Substitutions in a nanobody modelled against a VapC family toxin

The target was a type II toxin-antitoxin system VapC family toxin from Bacteroidota.

Target sequence: MYLLDTHTLLWYLEENAQLSPKVKKLIEHRICFVHIASFWEIAIKVSIGKLALTYTIDQMIAQLRKEAITILPISEKAIEVVKTLPLHHRDPFDRLLIAEAITQNYILLSIDIQIDPYPVQRIW

Starting nanobody, numbered sequentially along the chain: DVQLVESGGGLVQPGGSLRLSCAASGRTFSDKAFGWFRQAPGKEREFVVAIGYSGYGVDAVSLEGRFTISRDNAKNTVYLQINSLRPEDTAVYYCASSKSRFVSNVQDESRFSYWGQGTLVTVSS

Co-folded model of the target and the binder:
């Protein structure tokens, strides 16, 4: 089972060419998840002017539902993992995604090679 | 594919208003996002305003809300209303359309796939 990071989510929805063709095929044909923390990150970036959307979070969620992509809540186990997660990656949103992938054995769909020191599989 | 034709440019007085139109052709007008960009003489093209497929609008904060985008899906037309015109608003104004329904980071012109030829707006000094 696969977990999209925030950039992968946005690139998929936008049909952005930066999305790896391999990753696009996985999202279209496999069981994939998006985490609620990605929407929180997006909301913050919009509120501080670092991201400009032409759609709402509700519209994004509706599209993910049509694609059969489930939105995951924050797990208590992942919160415990974050406490001791080595500081190879410092972004709090990405650290939570890494912790969820470790606890649930998700494969992360991410371009970010800084994930590789962690005990999680990354595909790009 | 979308073809875009801007119109409504011209010479205006400072403090005046102007409405630009962007006629779009293509089967999926209502399923696209649109943006307006402008390029002043000797400057890089800059983001003005964008509108999503459902009518959700985003503008450049530096333009102080003087620029309003709207869309009319029945007429396949996007509009740019420019109020309180200033000499620094003199530019060629471009209409742009997305390939996809969803567009983020709209200040980046690479997010838009189809572009019109532009219409010149001149604000007298």
């Amino acid at each position: 089972m696969y977990l999209l990071d925030t950039h992968t989510l946005l690139w998929y929805l936008e049909e952005n060419a930066q999305l790896s063709p391999k990753v696009k095929k996985l999202i279209e044909h496999r069981i994939c998840f998006v985490h609620i923390a990605s929407f929180w990150e997006i909301a913050i970036k919009v509120s501080i002017g670092k991201l400009a959307l032409t759609y709402t979070i509700d519209q994004m969620i509706a599209q993910l539902r049509k694609e059969a992509i489930t939105i995951l809540p924050i797990s208590e186990k992942a919160i415990e993992v974050v406490k001791t997660l080595p500081l190879h990656h410092r972004d709090p949103f990405d650290r939570l995604l890494i912790a969820e992938a470790i606890t649930q054995n998700y494969i992360l769909l991410s371009i970010d090679i800084q994930i590789d020191p962690y005990p999680v599989q990354r595909i790009w | 594919d979308v073809q875009l034709v801007e119109s409504g440019g011209g010479l205006v007085q400072p403090g005046g208003s102007l409405r630009l139109s962007c006629a779009a052709s293509g089967r999926t007008f209502s399923d696209k996002a649109f943006g307006w960009f402008r390029q002043a003489p000797g400057k890089e093209r800059e983001f003005v305003v964008a509108i999503g497929y459902s009518g959700y609008g985003v503008d450049a904060v530096s333009l102080e809300g003087r620029f309003t985008i709207s869309r009319d899906n029945a007429k396949n037309t996007v509009y740019l209303q420019i109020n309180s015109l200033r000499p620094e608003d003199t530019a060629v104004y471009y209409c742009a359309s997305s390939k996809s329904r969803f567009v983020s980071n709209v200040q980046d012109e690479s997010r838009f796939s189809y572009w019109g030829q532009g219409t010149l707006v001149t604000v007298s000094s």

All structures and outcomes described here were computed with a structural model and have not been verified by measurement.

The first variant carried G52Y in CDR2, where the binder's Gly52 had only grazed target Thr54. Set against the starting design, which served as the current lead, its predicted binding was far inferior. The model could not place it reliably on the target. Glycine has no side chain, and there may have been no room here for an aromatic ring.

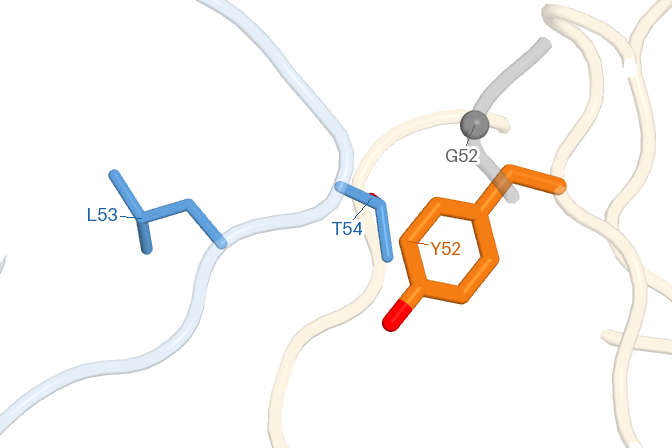
G52Y beside target Leu53 and Thr54, with the old residue in gray, the new side chain in orange and target residues in blue, as in all the close-ups. These views use one predicted model apiece and draw its polar contacts as dashes; only those that persist from model to model count as bonds in the text.

S100K replaced a CDR3 serine that lay against target Glu14 and Glu15. The variant was likely a poorer binder than the current lead. Lys100 formed a salt bridge with Glu15, and the binder's Val106 gained contact with target Thr54, but position 100 no longer touched Glu14. The new charge pair may have been worth less than the close fit of a small residue.

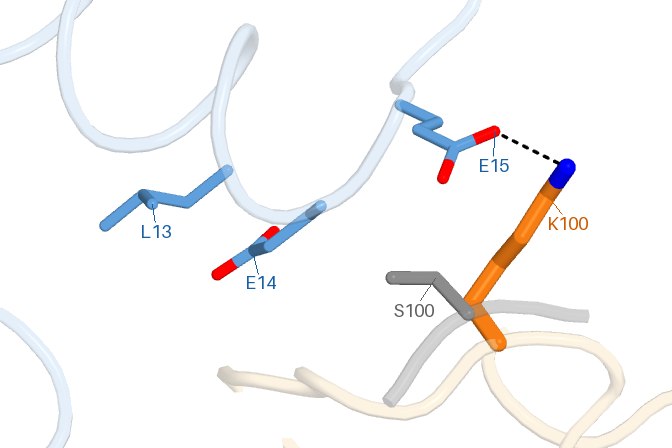
S100K with target Leu13, Glu14 and Glu15.

A33I enlarged the CDR1 alanine that rested on target Thr54. After this substitution, the predicted affinity was lower. No dependable binding arrangement emerged, so the cause was uncertain, although isoleucine may have been too long for the available space.

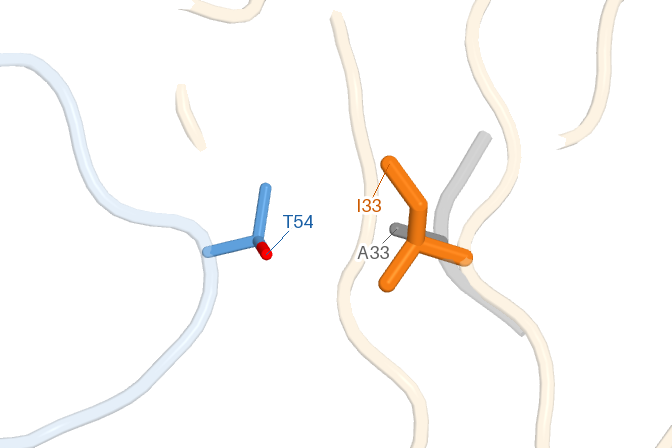
A33I with target Thr54.

The next variant combined G52N, S100G and S104K. Binder Gly52 had skimmed target Thr54, Ser100 had touched Glu14 and Glu15, and Ser104 in CDR3 had hydrogen-bonded to Glu14 through both backbone and side chain. Of the two designs, the current lead was the better predicted binder. The variant's position on the target was unresolved, and the loss could not be assigned to any one substitution.

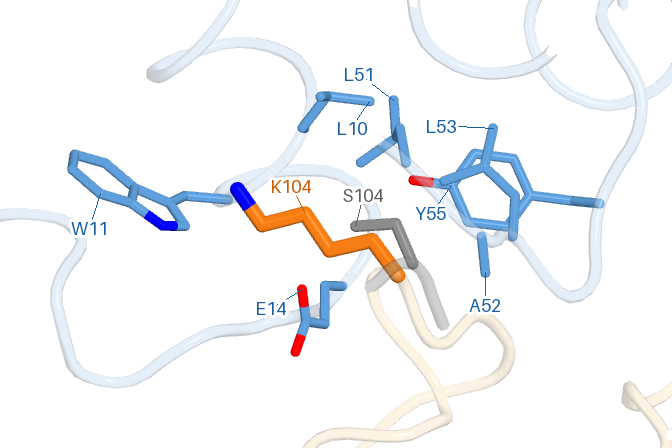
S104K with surrounding target residues, including Leu10, Trp11, Glu14 and Leu53.

R101W removed a positive charge in CDR3 that sat close to the like charge of target Lys66. Predicted binding fell sharply relative to the current lead, and the model found no convincing complex. Relief of the repulsion might have been expected to help, so the known contacts did not explain the result. Tryptophan may simply have been too bulky and rigid for this part of the loop.

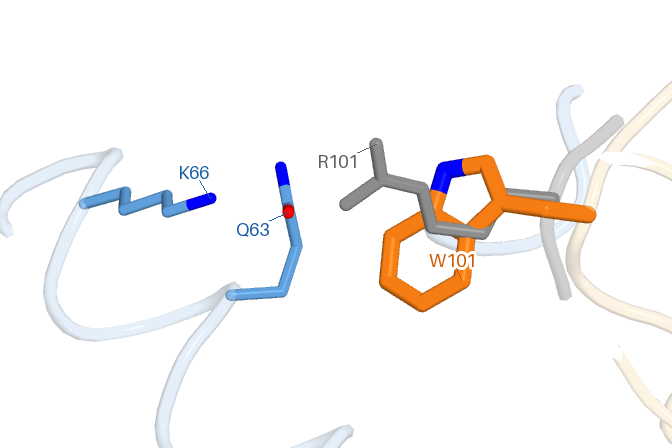
R101W with target Gln63 and Lys66.

V103Y altered a CDR3 valine whose backbone hydrogen-bonded to target Thr54, including a bond between the two main chains. Modelled binding of this variant was greatly diminished, and its placement was uncertain. Tyrosine has the same backbone groups, but its ring may have prevented the close approach those bonds required.

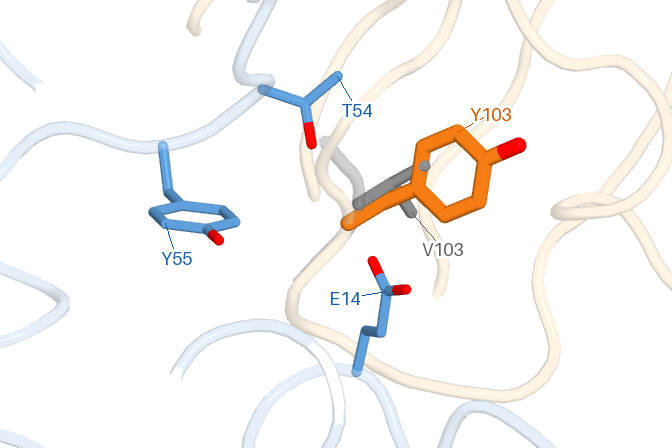
V103Y with target Glu14, Thr54 and Tyr55.

Y56F, F102E and V103I were then tested together. Binder Tyr56 in CDR2 had lain along target Thr54, Tyr55 and Thr56, while Val103 had made the backbone bonds to Thr54. Phe102 in CDR3 had nestled among target Leu13, Glu14, Tyr55, Gln59 and Gln63. Compared with the current lead, the variant's predicted binding was far weaker, with no reliable structure for the complex. Placing a carboxylate in a partly hydrophobic site beside Glu14 was a plausible cause, but the three changes were not separated.

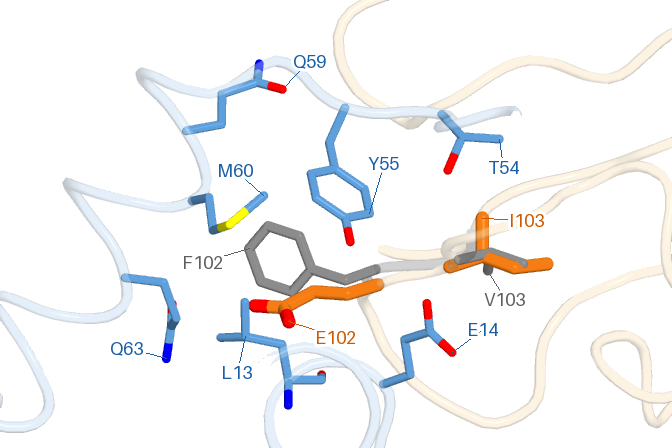
F102E and V103I laid onto the earlier design's pose, with target residues including Leu13, Glu14, Thr54 and Tyr55.

Y56V shortened the CDR2 tyrosine that spanned target Thr54, Tyr55 and Thr56. This variant was likely a better binder than the current lead and took its place. Val56 touched only Thr54, while the binder's Val58 gained contact with target Ala52. The smaller side chain may have allowed CDR2 to settle more closely against this target loop.

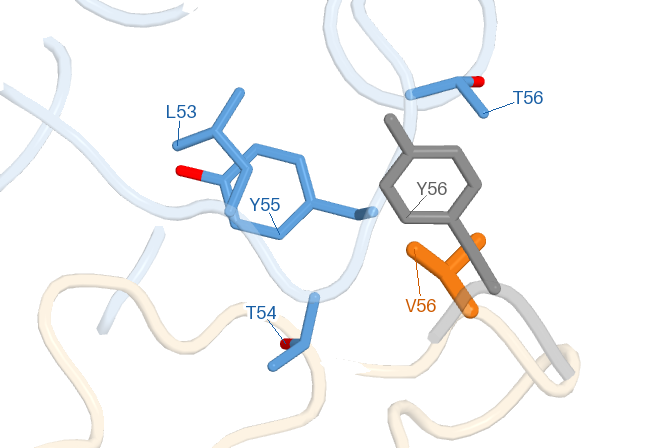
Y56V with target Leu53, Thr54, Tyr55 and Thr56.

On the Y56V background, S54Y replaced the CDR2 serine that hydrogen-bonded to target Gln59. The affinity computed after this change was lower. Tyr54 lay against target Tyr55 and Gln59, but the hydrogen bond was gone. Binder Tyr53 also lost contact with Gln59, Ser100 lost a hydrogen bond to the Glu14 backbone, and Ser104 no longer touched target Leu53. These scattered losses suggested that the ring had shifted both binder loops.

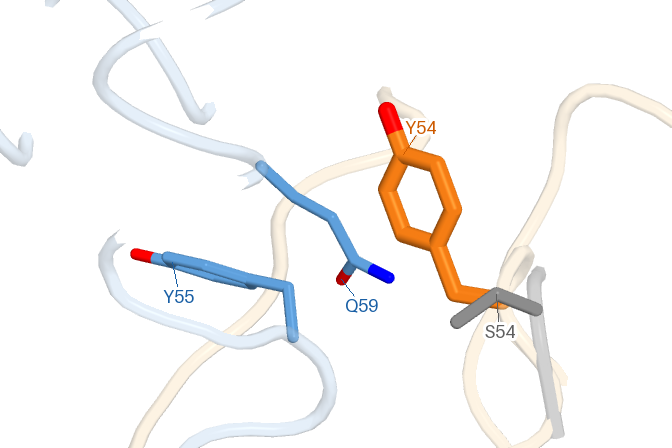
S54Y with target Tyr55 and Gln59.

S100N, S104R and N105E changed CDR3 together. In the current lead, Ser100 bonded to the backbone of target Glu14 and touched Glu14 and Glu15, Ser104 bonded to Glu14 and touched Leu53, and Asn105 shared a main-chain hydrogen bond with Ala52. Of the two designs, the current lead was predicted to bind far better.

The backbone bonds at positions 100 and 105 survived. Arg104 touched target Leu10, Glu14 and Leu53, but exchanged the serine's hydrogen bonds for a salt bridge with Glu14. The binder's Arg111 lost its own salt bridge to that glutamate, and Val58 left target Ala52. The new charge pair may therefore have only displaced an existing one, although no substitution could be blamed individually.

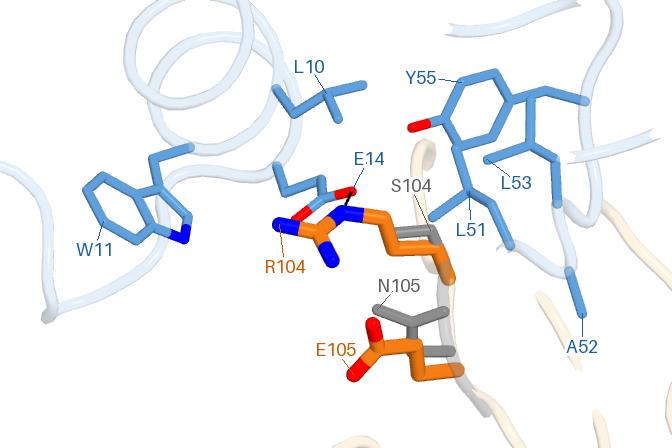
S104R and N105E with target residues including Leu10, Glu14, Ala52 and Leu53.

F102I exchanged the aromatic ring seated among target Leu13, Glu14, Tyr55, Gln59 and Gln63 for a branched aliphatic group. Predicted binding dropped far below that of the current lead, and the model could not settle on a complex. Hydrophobicity alone appeared insufficient here, and the site probably needed the breadth and flat shape of phenylalanine.

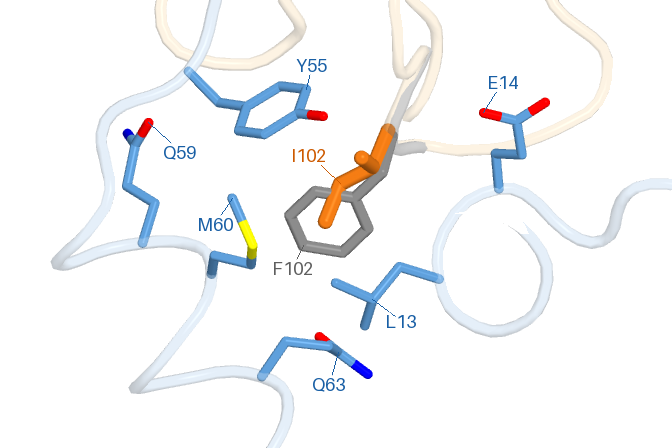
F102I with target residues including Leu13, Glu14, Tyr55, Gln59 and Gln63.

V106T introduced a hydroxyl at a CDR3 position that, in the current lead, only brushed target Thr54. Modelled binding was enhanced, and the variant became the current lead, carrying Y56V and V106T. Thr106 remained in marginal contact with Thr54, and the salt bridge from binder Arg111 to target Glu14 disappeared. The contacts did not account for the gain.

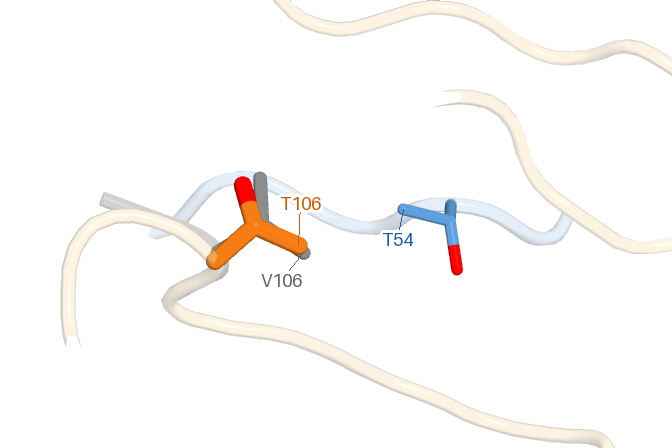
V106T with target Thr54.

Y53P, T106P and D108L followed as one variant. Binder Tyr53 in CDR2 had rested on target Gln59, Thr106 had grazed Thr54, and Asp108 in CDR3 had made no persistent contact. The variant's predicted binding was indistinguishable from that of the current lead, which was retained.

Pro53 made only slight contact with target Thr54, and Leu108 made no lasting contact. Pro106 fitted against target Ala52 and Thr54, and Asn105 gained a hydrogen bond to the Ala52 backbone. However, Ser100 lost its bond to the Glu14 backbone and Ser104 its contact with Leu53, so gains and losses may have cancelled.

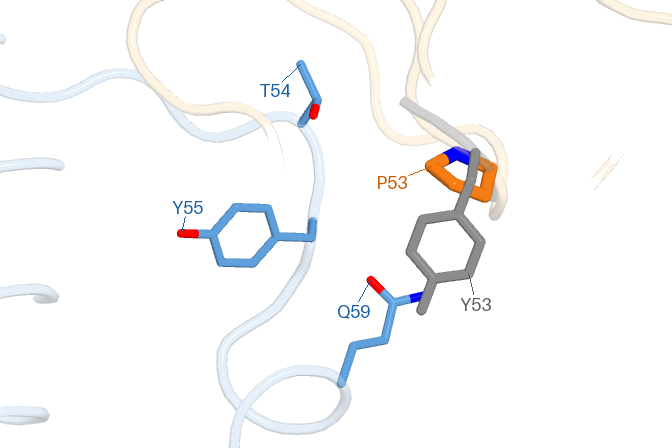
Y53P with target Thr54, Tyr55 and Gln59.

N105Q lengthened the CDR3 asparagine whose main chain bonded to that of target Ala52. The variant was likely on par with the current lead and was not carried forward. Gln105 kept the same bond and added nothing, consistent with an interaction that did not involve the side chain.

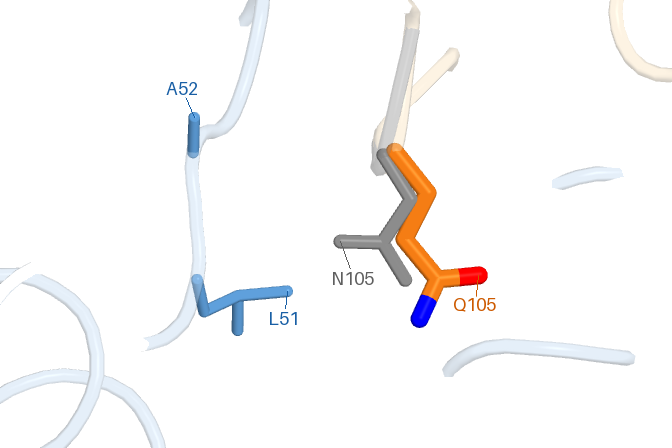
N105Q with target Leu51 and Ala52.

S104N enlarged the CDR3 serine that hydrogen-bonded to target Glu14 and touched Leu53. With this substitution, the predicted affinity was lower than the current lead's. Asn104 kept those interactions, touched target Leu10 and Tyr55, and added hydrogen bonds to Tyr55 and the backbones of Leu10 and Ala52. Binder Ala33 and Val103 also gained contact with Thr54. However, Phe102 drew away from Gln59, and the main-chain bond to Ala52 was lost at Asn105 and appeared at Thr106. The additional contacts may have come at the cost of distorting CDR3.

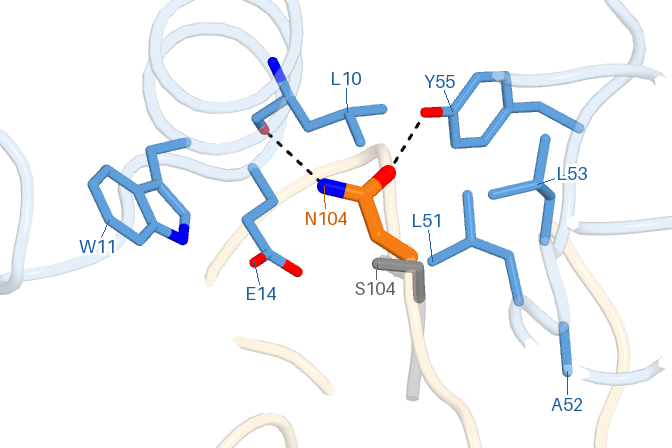
S104N with target residues including Leu10, Glu14, Ala52, Leu53 and Tyr55.

A33V, N105Q and T106P were next combined. In the current lead, Ala33 and Thr106 each made only glancing contact with target Thr54, and Asn105 held the main-chain bond to Ala52. Of the two designs, the variant was the better predicted binder, and it became the current lead.

Val33 sat against Thr54, apparently fitting where the longer isoleucine had not, and Pro106 rested on Ala52 and Thr54. Gln105 kept the main-chain bond, touched target Leu51 and added hydrogen bonds to the backbones of Lys50 and Ala52, while Ser104 lost contact with Leu53. Since N105Q alone had been neutral, proline may have shaped the loop so that glutamine could reach these partners. The gain could be credited only to the combination.

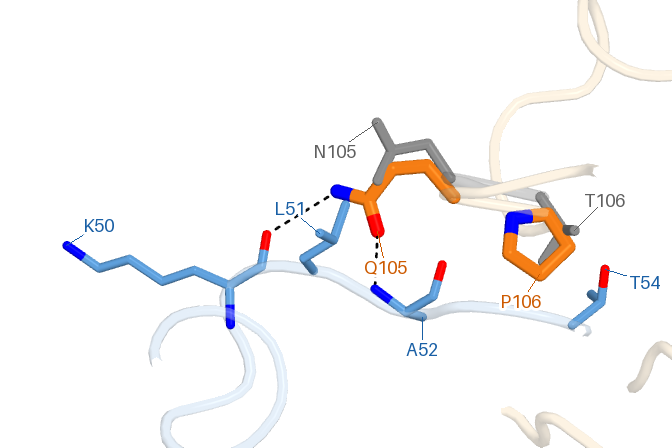
N105Q and T106P with target Lys50, Leu51, Ala52 and Thr54.

Y53H put a smaller ring in place of the CDR2 tyrosine that lay against target Gln59. Modelled binding was essentially unchanged, and the current lead was kept. His53 scarcely reached Gln59, which suggested that this contact contributed little.

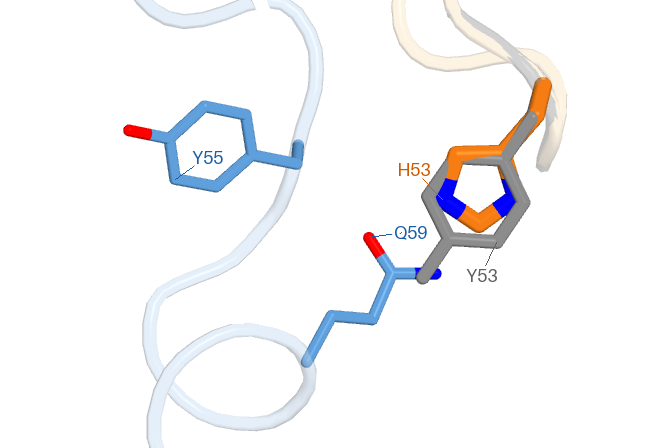
Y53H with target Tyr55 and Gln59.

The best design overall carried A33V, Y56V, N105Q and V106P, the last reached by way of threonine. It was predicted to bind far better than the starting nanobody, and its interface was modelled with confidence.

Final sequence: DVQLVESGGGLVQPGGSLRLSCAASGRTFSDKVFGWFRQAPGKEREFVVAIGYSGVGVDAVSLEGRFTISRDNAKNTVYLQINSLRPEDTAVYYCASSKSRFVSQPQDESRFSYWGQGTLVTVSS

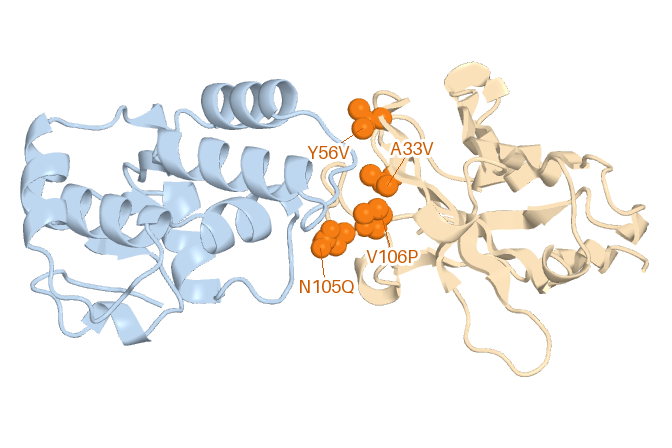
The final complex, with the target in pale blue, the binder in pale orange and the side chains that differ from the start as orange spheres.

The predictions favored a binder whose CDR3 carried most of the interface, with the aromatic Phe102 seated among target Leu13, Glu14, Tyr55, Gln59 and Gln63. Small serines at binder positions 100 and 104 suited target Glu14, and another at position 54 suited Gln59. Along the target loop from Lys50 to Tyr55, the model favored backbone hydrogen bonds from Val103 and Gln105, compact side chains such as Val56 and Val58, and Val33 and Pro106 in combination with Gln105. Binder position 53 was comparatively tolerant.

The changes to avoid, on these predictions, were large aromatic rings at binder positions 52, 54, 101 and 103, isoleucine at 33, loss of the ring at 102, and longer side chains at 100 and 104. No variant that gained a salt bridge to target Glu14 or Glu15 improved predicted binding, and a close fit appeared to matter more than added charge or additional contacts.